Antibody substitutions against a Cro/C1-type HTH protein

The starting design is an antibody Fv that meets its target through CDR-H2 and CDR-H3 of the heavy chain (HC) and CDR-L1 and CDR-L3 of the light chain (LC). The target is a Cro/C1-type HTH DNA-binding domain-containing protein from Filimonas, possibly just one domain of it. All structures and binding changes here are computational predictions, not experimental observations.

Target sequence: MSAGKAKADRGGRNRQKLSYLKAEFEAERITSWNQVFAFYAVSTIAVDLGIHFHTFQKKVKNNRLFTLDELIRFAENINVDHRIIISFATDQVGVKRKEL

Starting design: VH: DVQLVESGGGLVQPGGSLRLSCTVSGISLSSDGMTWVRQAPGKGLEYIGYISKVGVAYYADSVKGRFTISKDTSKNTVYLQMNSLRAEDTAVYYCARTAGKTQSLDLWGQGTLVTVSS VL: DIQMTQSPSTLSASVGDRVTITCQSSQNVHDGNYLSWYQQKPGKAPKLLIYWASNLQSGVPSRFSGSGSGTEFTLTISSLQPDDFATYYCAGNFIGPQITFGQGTKLEIK

The predicted pose of the binder on its target:
């Protein structure tokens, strides 16, 4: 079900949305997962990463749960340098990484 | 006090190389990206490139392949390595902080002059 | 390729005058409002005046204001002061992290 929807959504419109998402990440305008979901649906991301939907939702609420491989593959899926995606995810984790 | 200071400009022959530095004080290079902008004598402002807070660099088509932007966070410094310099690269080179939310250039250095002349 | 065109290229005005400078973009700026205005005096670096089309940067006098969206933008100075004679640039953000500048408008004392 979600795989079929992801394939249809990945056609022309989804490729355009992912290209726009890439540009937004590169400009560093994405600061929340909700902004990501405007371009790349939650269920589609879960399928593309090989993560059960419920598990993906847990990881969105606590980015500490993402593996490095999941973040790197997310970056690859949208053709963005992984350092940008890793920084995005660690920013969601909060205070322990921000302090100087 | 927040300050950006460019250095490393000078006279160089066509085909030569030069490395500019942008030393930052009062802010962290890990917080915001930095943009290089140049201005040829008597001309307007031209975007050259951008380096993100995580060190990923982007370039204007006019300099792509010849210029490299990097940073050294331990020295709080951004570099612009310029290779295969041409006469049209003659300009004052500015570094500027790119505000993350607005993408505007809210802090600028004083500029450093690069002259490419045979 | 993106073009940012300012009008006029040169403007002569007197202290106390109200002046407007326009900026036209060949494409919509990001979100319709990622447009900034800069002031530059000879021998000095540019200074940010306006961001997001209409937001005044901290420390900039309230006589400066910006308006517009999409492809057409205006910088207004409601009552010129001697300190305002300078060159003004608009700049837009589009796809990606680059910024594109207009060619500039020189504001001269009459």
């Amino acid at each position: 079900m979600s795989a079929g929807k992801a394939k249809a959504d990945r056609g022309g419109r989804n490729r355009q949305k992912l290209s726009y998402l890439k540009a937004e990440f590169e400009a560093e305008r994405i600061t929340s997962w909700n902004q990501v979901f405007a371009f790349y649906a939650v269920s589609t991301i879960a399928v593309d990463l090989g993560i059960h939907f419920h598990t993906f939702q847990k990881k969105v609420k606590n980015n500490r749960l993402f593996t490095l491989d999941e973040l790197i593959r997310f970056a690859e899926n949208i053709n963005v340098d992984h350092r940008i995606i890793i920084s995005f995810a660690t920013d969601q984790v909060g205070v322990k990484r921000k302090e100087l | 006090d927040v300050q950006l200071v460019e250095s490393g400009g000078g006279l160089v022959q066509p085909g030569g190389s030069l490395r500019l530095s942008c030393t930052v004080s009062g802010i962290s290079l890990s917080s915001d990206g930095m943009t290089w902008v140049r201005q040829a004598p008597g001309k307007g402002l031209e975007y050259i490139g951008y380096i993100s807070k995580v060190g990923v660099a982007y370039y204007a088509d006019s300099v792509k392949g010849r210029f490299t932007i990097s940073k050294d966070t331990s020295k709080n410094t951004v570099y612009l390595q310029m290779n295969s310099l041409r006469a049209e690269d003659t300009a004052v080179y500015y570094c500027a902080r790119t505000a993350g939310k607005t993408q505007s250039l809210d802090l600028w250095g004083q500029g450093t002059l690069v002259t490419v002349s045979s | 390729d993106i073009q940012m065109t300012q009008s006029p290229s040169t403007l002569s005005a007197s202290v106390g005058d109200r002046v407007t400078i326009t900026c036209q973009s060949s494409q919509n700026v990001h979100d319709g409002n990622y447009l900034s205005w800069y002031q530059q005096k000879p021998g000095k670096a540019p200074k940010l005046l306006i961001y997001w089309a209409s937001n005044l940067q901290s420390g900039v006098p309230s006589r400066f204001s910006g308006s517009g969206s999409g492809t057409e933008f205006t910088l207004t100075i409601s009552s010129l002061q001697p300190d305002d004679f300078a060159t003004y640039y608009c700049a837009g953000n589009f796809i990606g992290p680059q910024i594109t500048f207009g060619q500039g408008t020189k504001l001269e004392i009459k």

Numbering runs sequentially along each chain, without an antibody numbering scheme. Residues marked HC or LC belong to the binder, and unmarked ones to the target.

The Fv sits over two helical stretches and the loop residues E28 and R29. HC Y50 hydrogen-bonds to E28, while HC Q103, LC H30, LC Y34 and LC F94 surround R29. Along one stretch, LC I95 lies against A23, LC P97 against E26 and A27, and HC Y58 against E26. Along the other, HC V54 and HC V56 cover D81, R83 and I84, and HC K53 forms a salt bridge with D91. Each variant is built on and compared with the baseline, the best design so far.

1. With HC Y58F and LC I95Y, predicted binding drops sharply. The first substitution removes a hydroxyl from the CDR-H2 ring beside E26, and the second puts a larger, aromatic side chain in CDR-L3 next to A23. The complex has no reliable pose, so new contacts cannot be read, and this variant alone cannot apportion the loss.

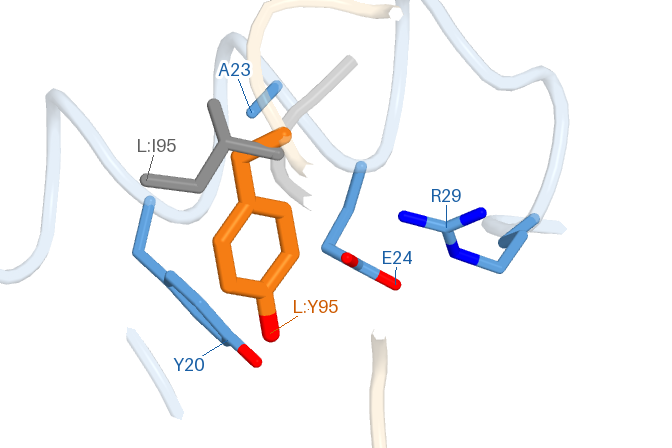
LC I95Y overlaid on the earlier pose near target Y20, A23, E24 and R29, with the old side chain gray, the new one orange and target residues blue. Dashes in these pictures mark polar contacts in a single prediction; the description keeps to bonds found in a majority of the models.

2. With HC Y58F alone in place, the binder is predicted to bind far more loosely. Losing the hydroxyl is enough to leave the pose uncertain. The tyrosine shows only packing against E26, so the contacts do not explain the size of the loss, though a wholly nonpolar group may suit this acidic neighbor poorly.

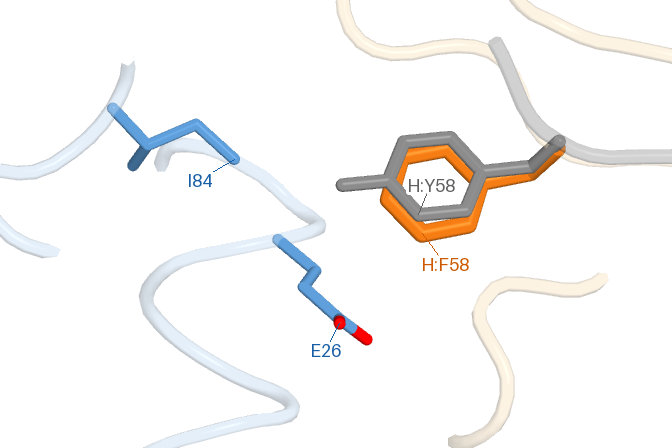
HC Y58F overlaid on the earlier pose, with target E26 and I84.

3. As far as predicted binding goes, HC Y58L with LC G96Y is strongly detrimental. No dependable pose emerges. Leucine again offers E26 nothing polar, and tyrosine adds a ring where the CDR-L3 glycine just grazes A23, A27 and R29. Either could be responsible.

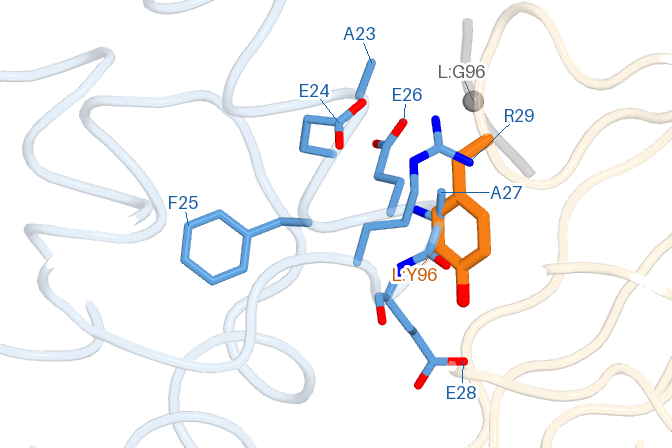
LC G96Y overlaid on the earlier pose, with target A23 through R29.

4. The computed affinity of HC G55W/Q103R with LC G96I comes out far behind the baseline, with no settled pose. HC Q103 ordinarily hydrogen-bonds to the A27 backbone and rests against R29, where an arginine could be repelled. Both glycines also gain bulk, HC G55 near R83 and LC G96 near A27. These effects cannot be separated.

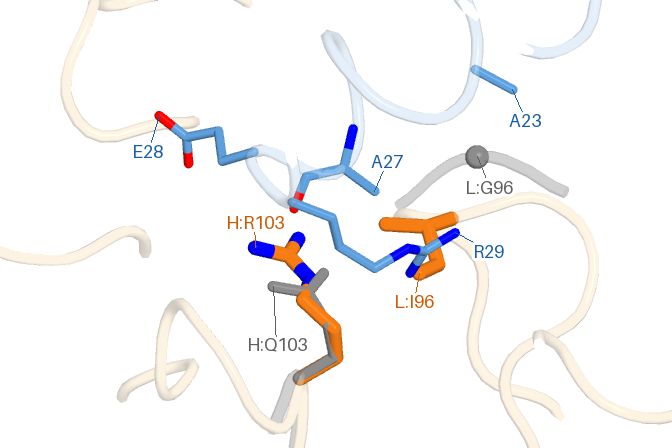
LC G96I and HC Q103R overlaid on the earlier pose, with target A23, A27, E28 and R29.

5. For HC Y50M/Y58L, the expected effect on affinity is severely detrimental. The binder's placement becomes uncertain. Methionine cannot reproduce the hydroxyl's hydrogen bond from HC Y50 to E28, and leucine replaces the tyrosine beside E26, so two glutamates lose a polar neighbor at once.

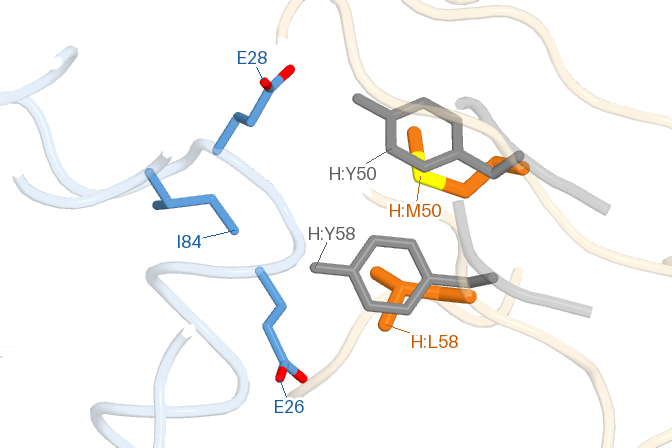
HC Y58L and HC Y50M, with target E26, E28 and I84.

6. Given HC G33H/V56I and LC Y34G, predicted binding falls steeply. The variant adds bulk in CDR-H1 near E28, enlarges the valine on D81 and I84, and deletes the CDR-L1 ring that supports R29. Crowding or lost packing could each matter, but there is no trustworthy structure to decide between them.

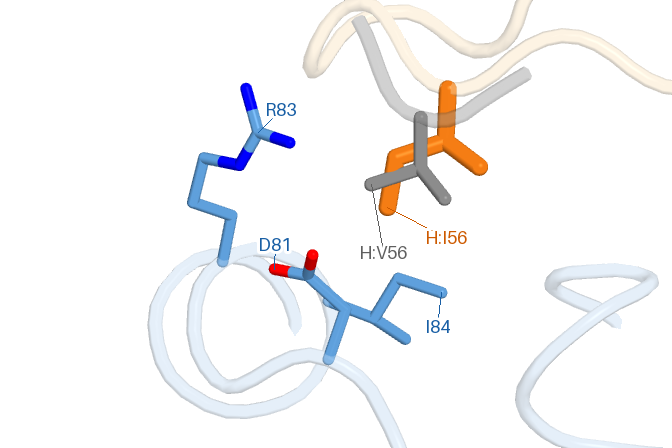
HC V56I, with target D81, R83 and I84.

7. Once HC Y50P is introduced, the binder is expected to hold the target much more loosely, and its pose is unresolved. This single substitution shows that the position matters. Like methionine, proline lacks the hydroxyl that bonds to E28, but it also restricts the backbone, so the loss may reflect more than one hydrogen bond.

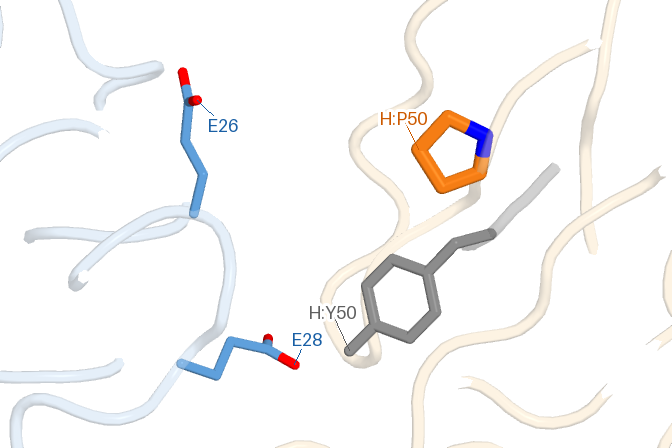
HC Y50P, with target E26 and E28.

8. In terms of modelled binding, HC G100R with LC P97S is highly detrimental. Arginine replaces a CDR-H3 glycine that only brushes E28, while serine removes a rigid ring lying on E26 and A27. No clear pose results. A positive charge placed near a glutamate evidently does not guarantee a better design.

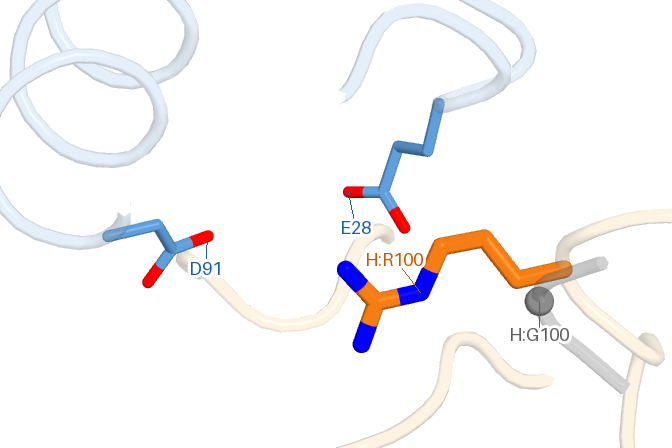
HC G100R, with target E28 and D91.

9. The predicted affinity of HC K53R with LC N93R/I95Y comes out ahead of the baseline. HC R53 keeps the salt bridge to D91, adds another to E28 and hydrogen-bonds to S87, as arginine's broad guanidinium group allows. LC Y95 packs against Y20 and E24 in place of A23. R29 gains a hydrogen bond from HC Q103 and loses one from LC H30.

There are possible costs, since HC R53 approaches the like charge of target R97, and LC R93 that of R29. No substitution can take sole credit, and all three enter the baseline.

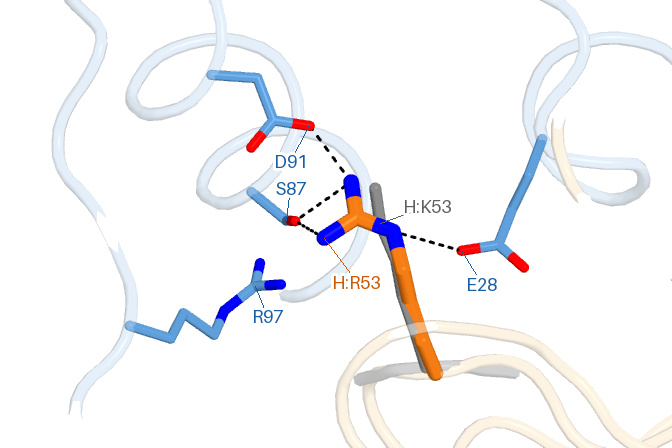
HC K53R, with target E28, S87, D91 and R97.

10. For HC Y58K, the predicted effect on affinity is beneficial. Lysine keeps the packing against E26 and adds a salt bridge to it, despite the positive K22 nearby. Elsewhere, backbone hydrogen bonds appear between HC R53 and E28 and between HC V54 and R83. LC Y95 reaches F39, while LC P97 loses contact with E26. Taken with the phenylalanine and leucine variants, this suggests that HC position 58 needs a polar or positive tip. The lysine is carried forward.

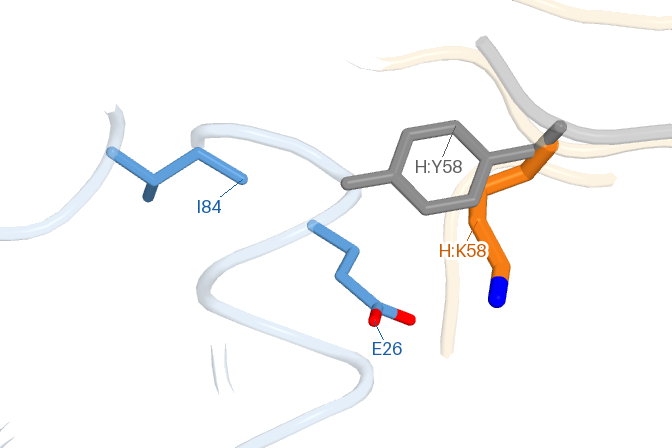
HC Y58K, with target E26 and I84.

11. With HC S31I/G33R and LC G96S, computed binding drops heavily, and no pose is well defined. HC S31 has no steady target contact, and HC G33 barely reaches E28. In the current baseline, however, the LC G96 backbone hydrogen-bonds to E24 and R29. Even a small side chain might disturb that geometry, though the CDR-H1 substitutions could equally be at fault.

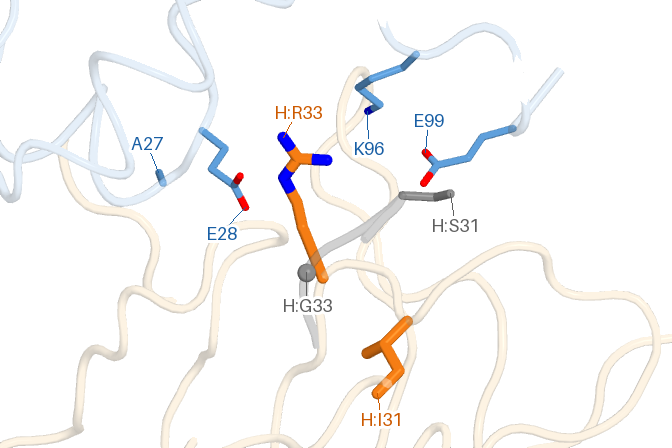
HC G33R and HC S31I overlaid on the earlier pose, with target A27, E28, K96 and E99.

12. With HC V56I/Q103N in place, the binder is predicted to bind more loosely. Isoleucine touches D81 and I84 just as valine does. Asparagine keeps the packing and hydrogen bond with R29 but loses the bond to the A27 backbone, plausibly because it is one methylene shorter. The backbone bond from HC V54 to R83 also disappears. Either substitution may contribute, and neither is kept.

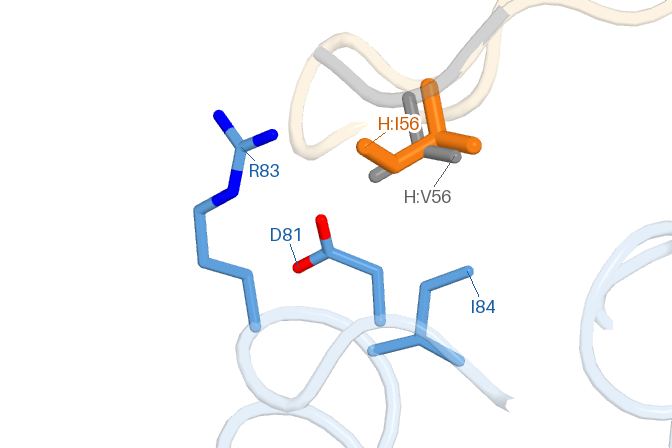
HC V56I, with target D81, R83 and I84.

13. As far as predicted binding goes, HC G100Q is roughly neutral. Glutamine hydrogen-bonds to the E28 backbone, where glycine now has no steady contact. The cost of ordering and desolvating a flexible side chain may cancel the new bond. The baseline keeps its glycine.

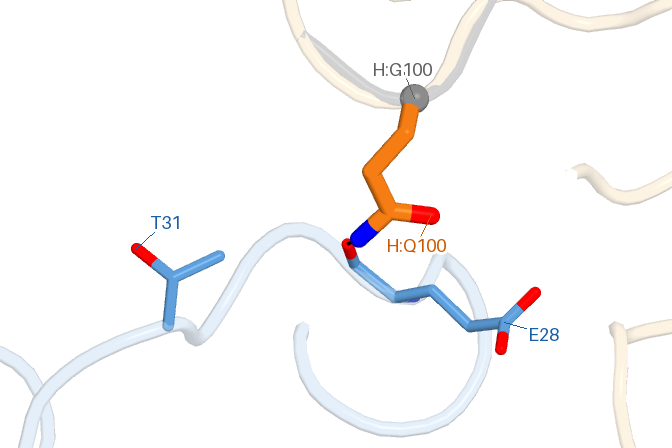
HC G100Q, with target E28 and T31.

14. The modelled affinity of HC S31R with LC G96P/P97F comes out far behind the baseline, and the complex cannot be placed reliably. Proline has no backbone NH and is far more constrained than LC G96, which bonds to E24 and R29. Phenylalanine replaces the compact ring on A27. A distorted CDR-L3 is a reasonable guess, although the new CDR-H1 arginine is not excluded.

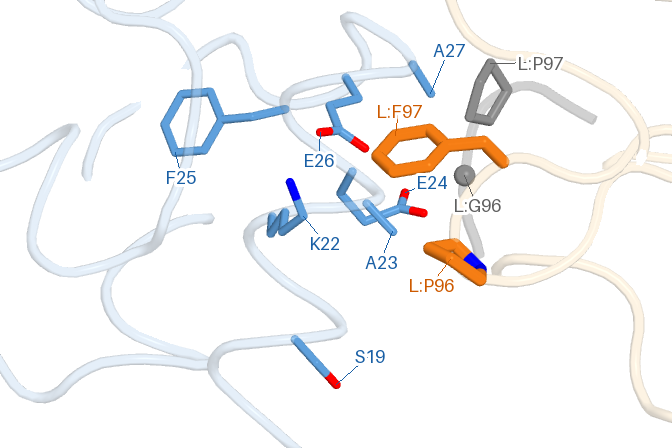
LC G96P/P97F overlaid on the earlier pose, with target S19 and K22 through A27.

15. For LC Y95E, the expected effect on affinity is detrimental. Tyrosine packs against Y20, E24 and F39, whereas glutamate retains only Y20, and the neighboring LC G96 loses its backbone bond to E24. A smaller, negative side chain seems a poor match for two aromatic rings and another glutamate. The tyrosine stays.

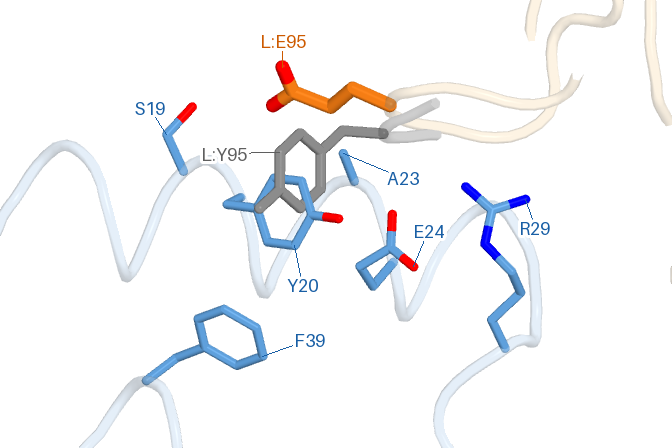
LC Y95E, with target Y20, A23, E24, R29 and F39.

16. Given HC S52T and LC Y95W, predicted binding rises. Threonine packs against E28 as serine does, tryptophan keeps Y20, E24 and F39 as partners, and HC Y50 gains contact with A27. The larger side chains may fill the same sites more fully, but their contributions are not separated. Both join the baseline.

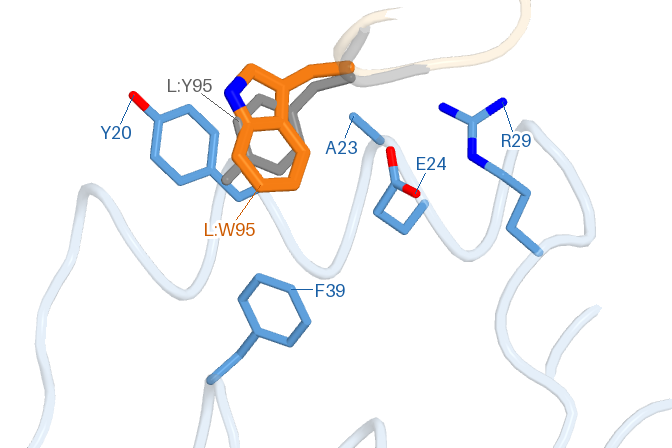
LC Y95W, with target Y20, A23, E24, R29 and F39.

17. Once HC G33N and LC Y34F/W95R are introduced, the binder is expected to bind far more loosely, with no credible pose. The variant gives the glycine near E28 a side chain, takes the hydroxyl from the ring against R29, and trades the aromatic group on Y20 and F39 for a charge. That trade echoes LC Y95E, but any of the three could drive the loss.

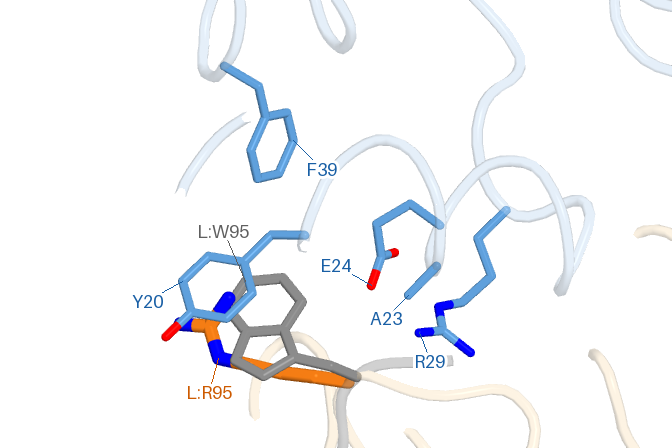
LC W95R, with target Y20, A23, E24, R29 and F39.

The best design overall is variant 16, which differs from the start by HC S52T/K53R/Y58K and LC N93R/I95W. Its predicted binding is far better than that of the starting design, and its modelled interface is confident.

Final design: VH: DVQLVESGGGLVQPGGSLRLSCTVSGISLSSDGMTWVRQAPGKGLEYIGYITRVGVAKYADSVKGRFTISKDTSKNTVYLQMNSLRAEDTAVYYCARTAGKTQSLDLWGQGTLVTVSS VL: DIQMTQSPSTLSASVGDRVTITCQSSQNVHDGNYLSWYQQKPGKAPKLLIYWASNLQSGVPSRFSGSGSGTEFTLTISSLQPDDFATYYCAGRFWGPQITFGQGTKLEIK

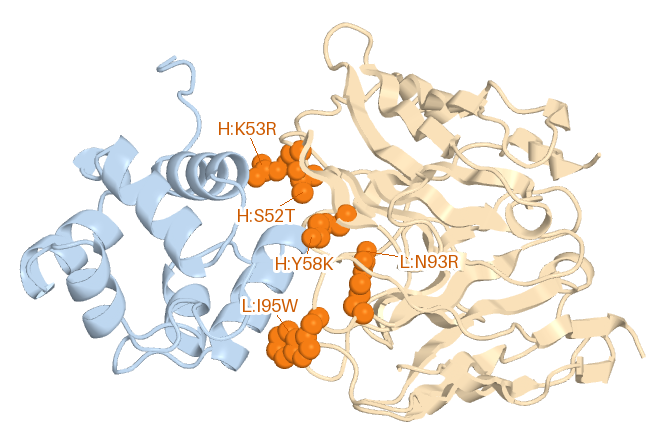
The whole final complex, with the target pale blue, the binder pale orange and side chains that differ from the start as orange spheres.

For this target, the predictions favor positive side chains facing its acidic residues: HC K58 at E26, and HC R53 between E28 and D91. They favor a tyrosine at HC 50 to hydrogen-bond with E28, and a large aromatic at LC 95 over Y20, E24 and F39. HC V54 and HC V56 supply compact packing around I84, while HC Q103, LC H30, LC Y34 and the CDR-L3 backbone hold R29. HC T52 and LC R93 arrive only alongside other substitutions, so their own value is unknown.

The predictions argue against a nonpolar side chain at HC 58, proline at HC 50 and an acid at LC 95. They also suggest leaving HC G33, LC G96 and LC P97 alone, although that evidence comes entirely from combined substitutions.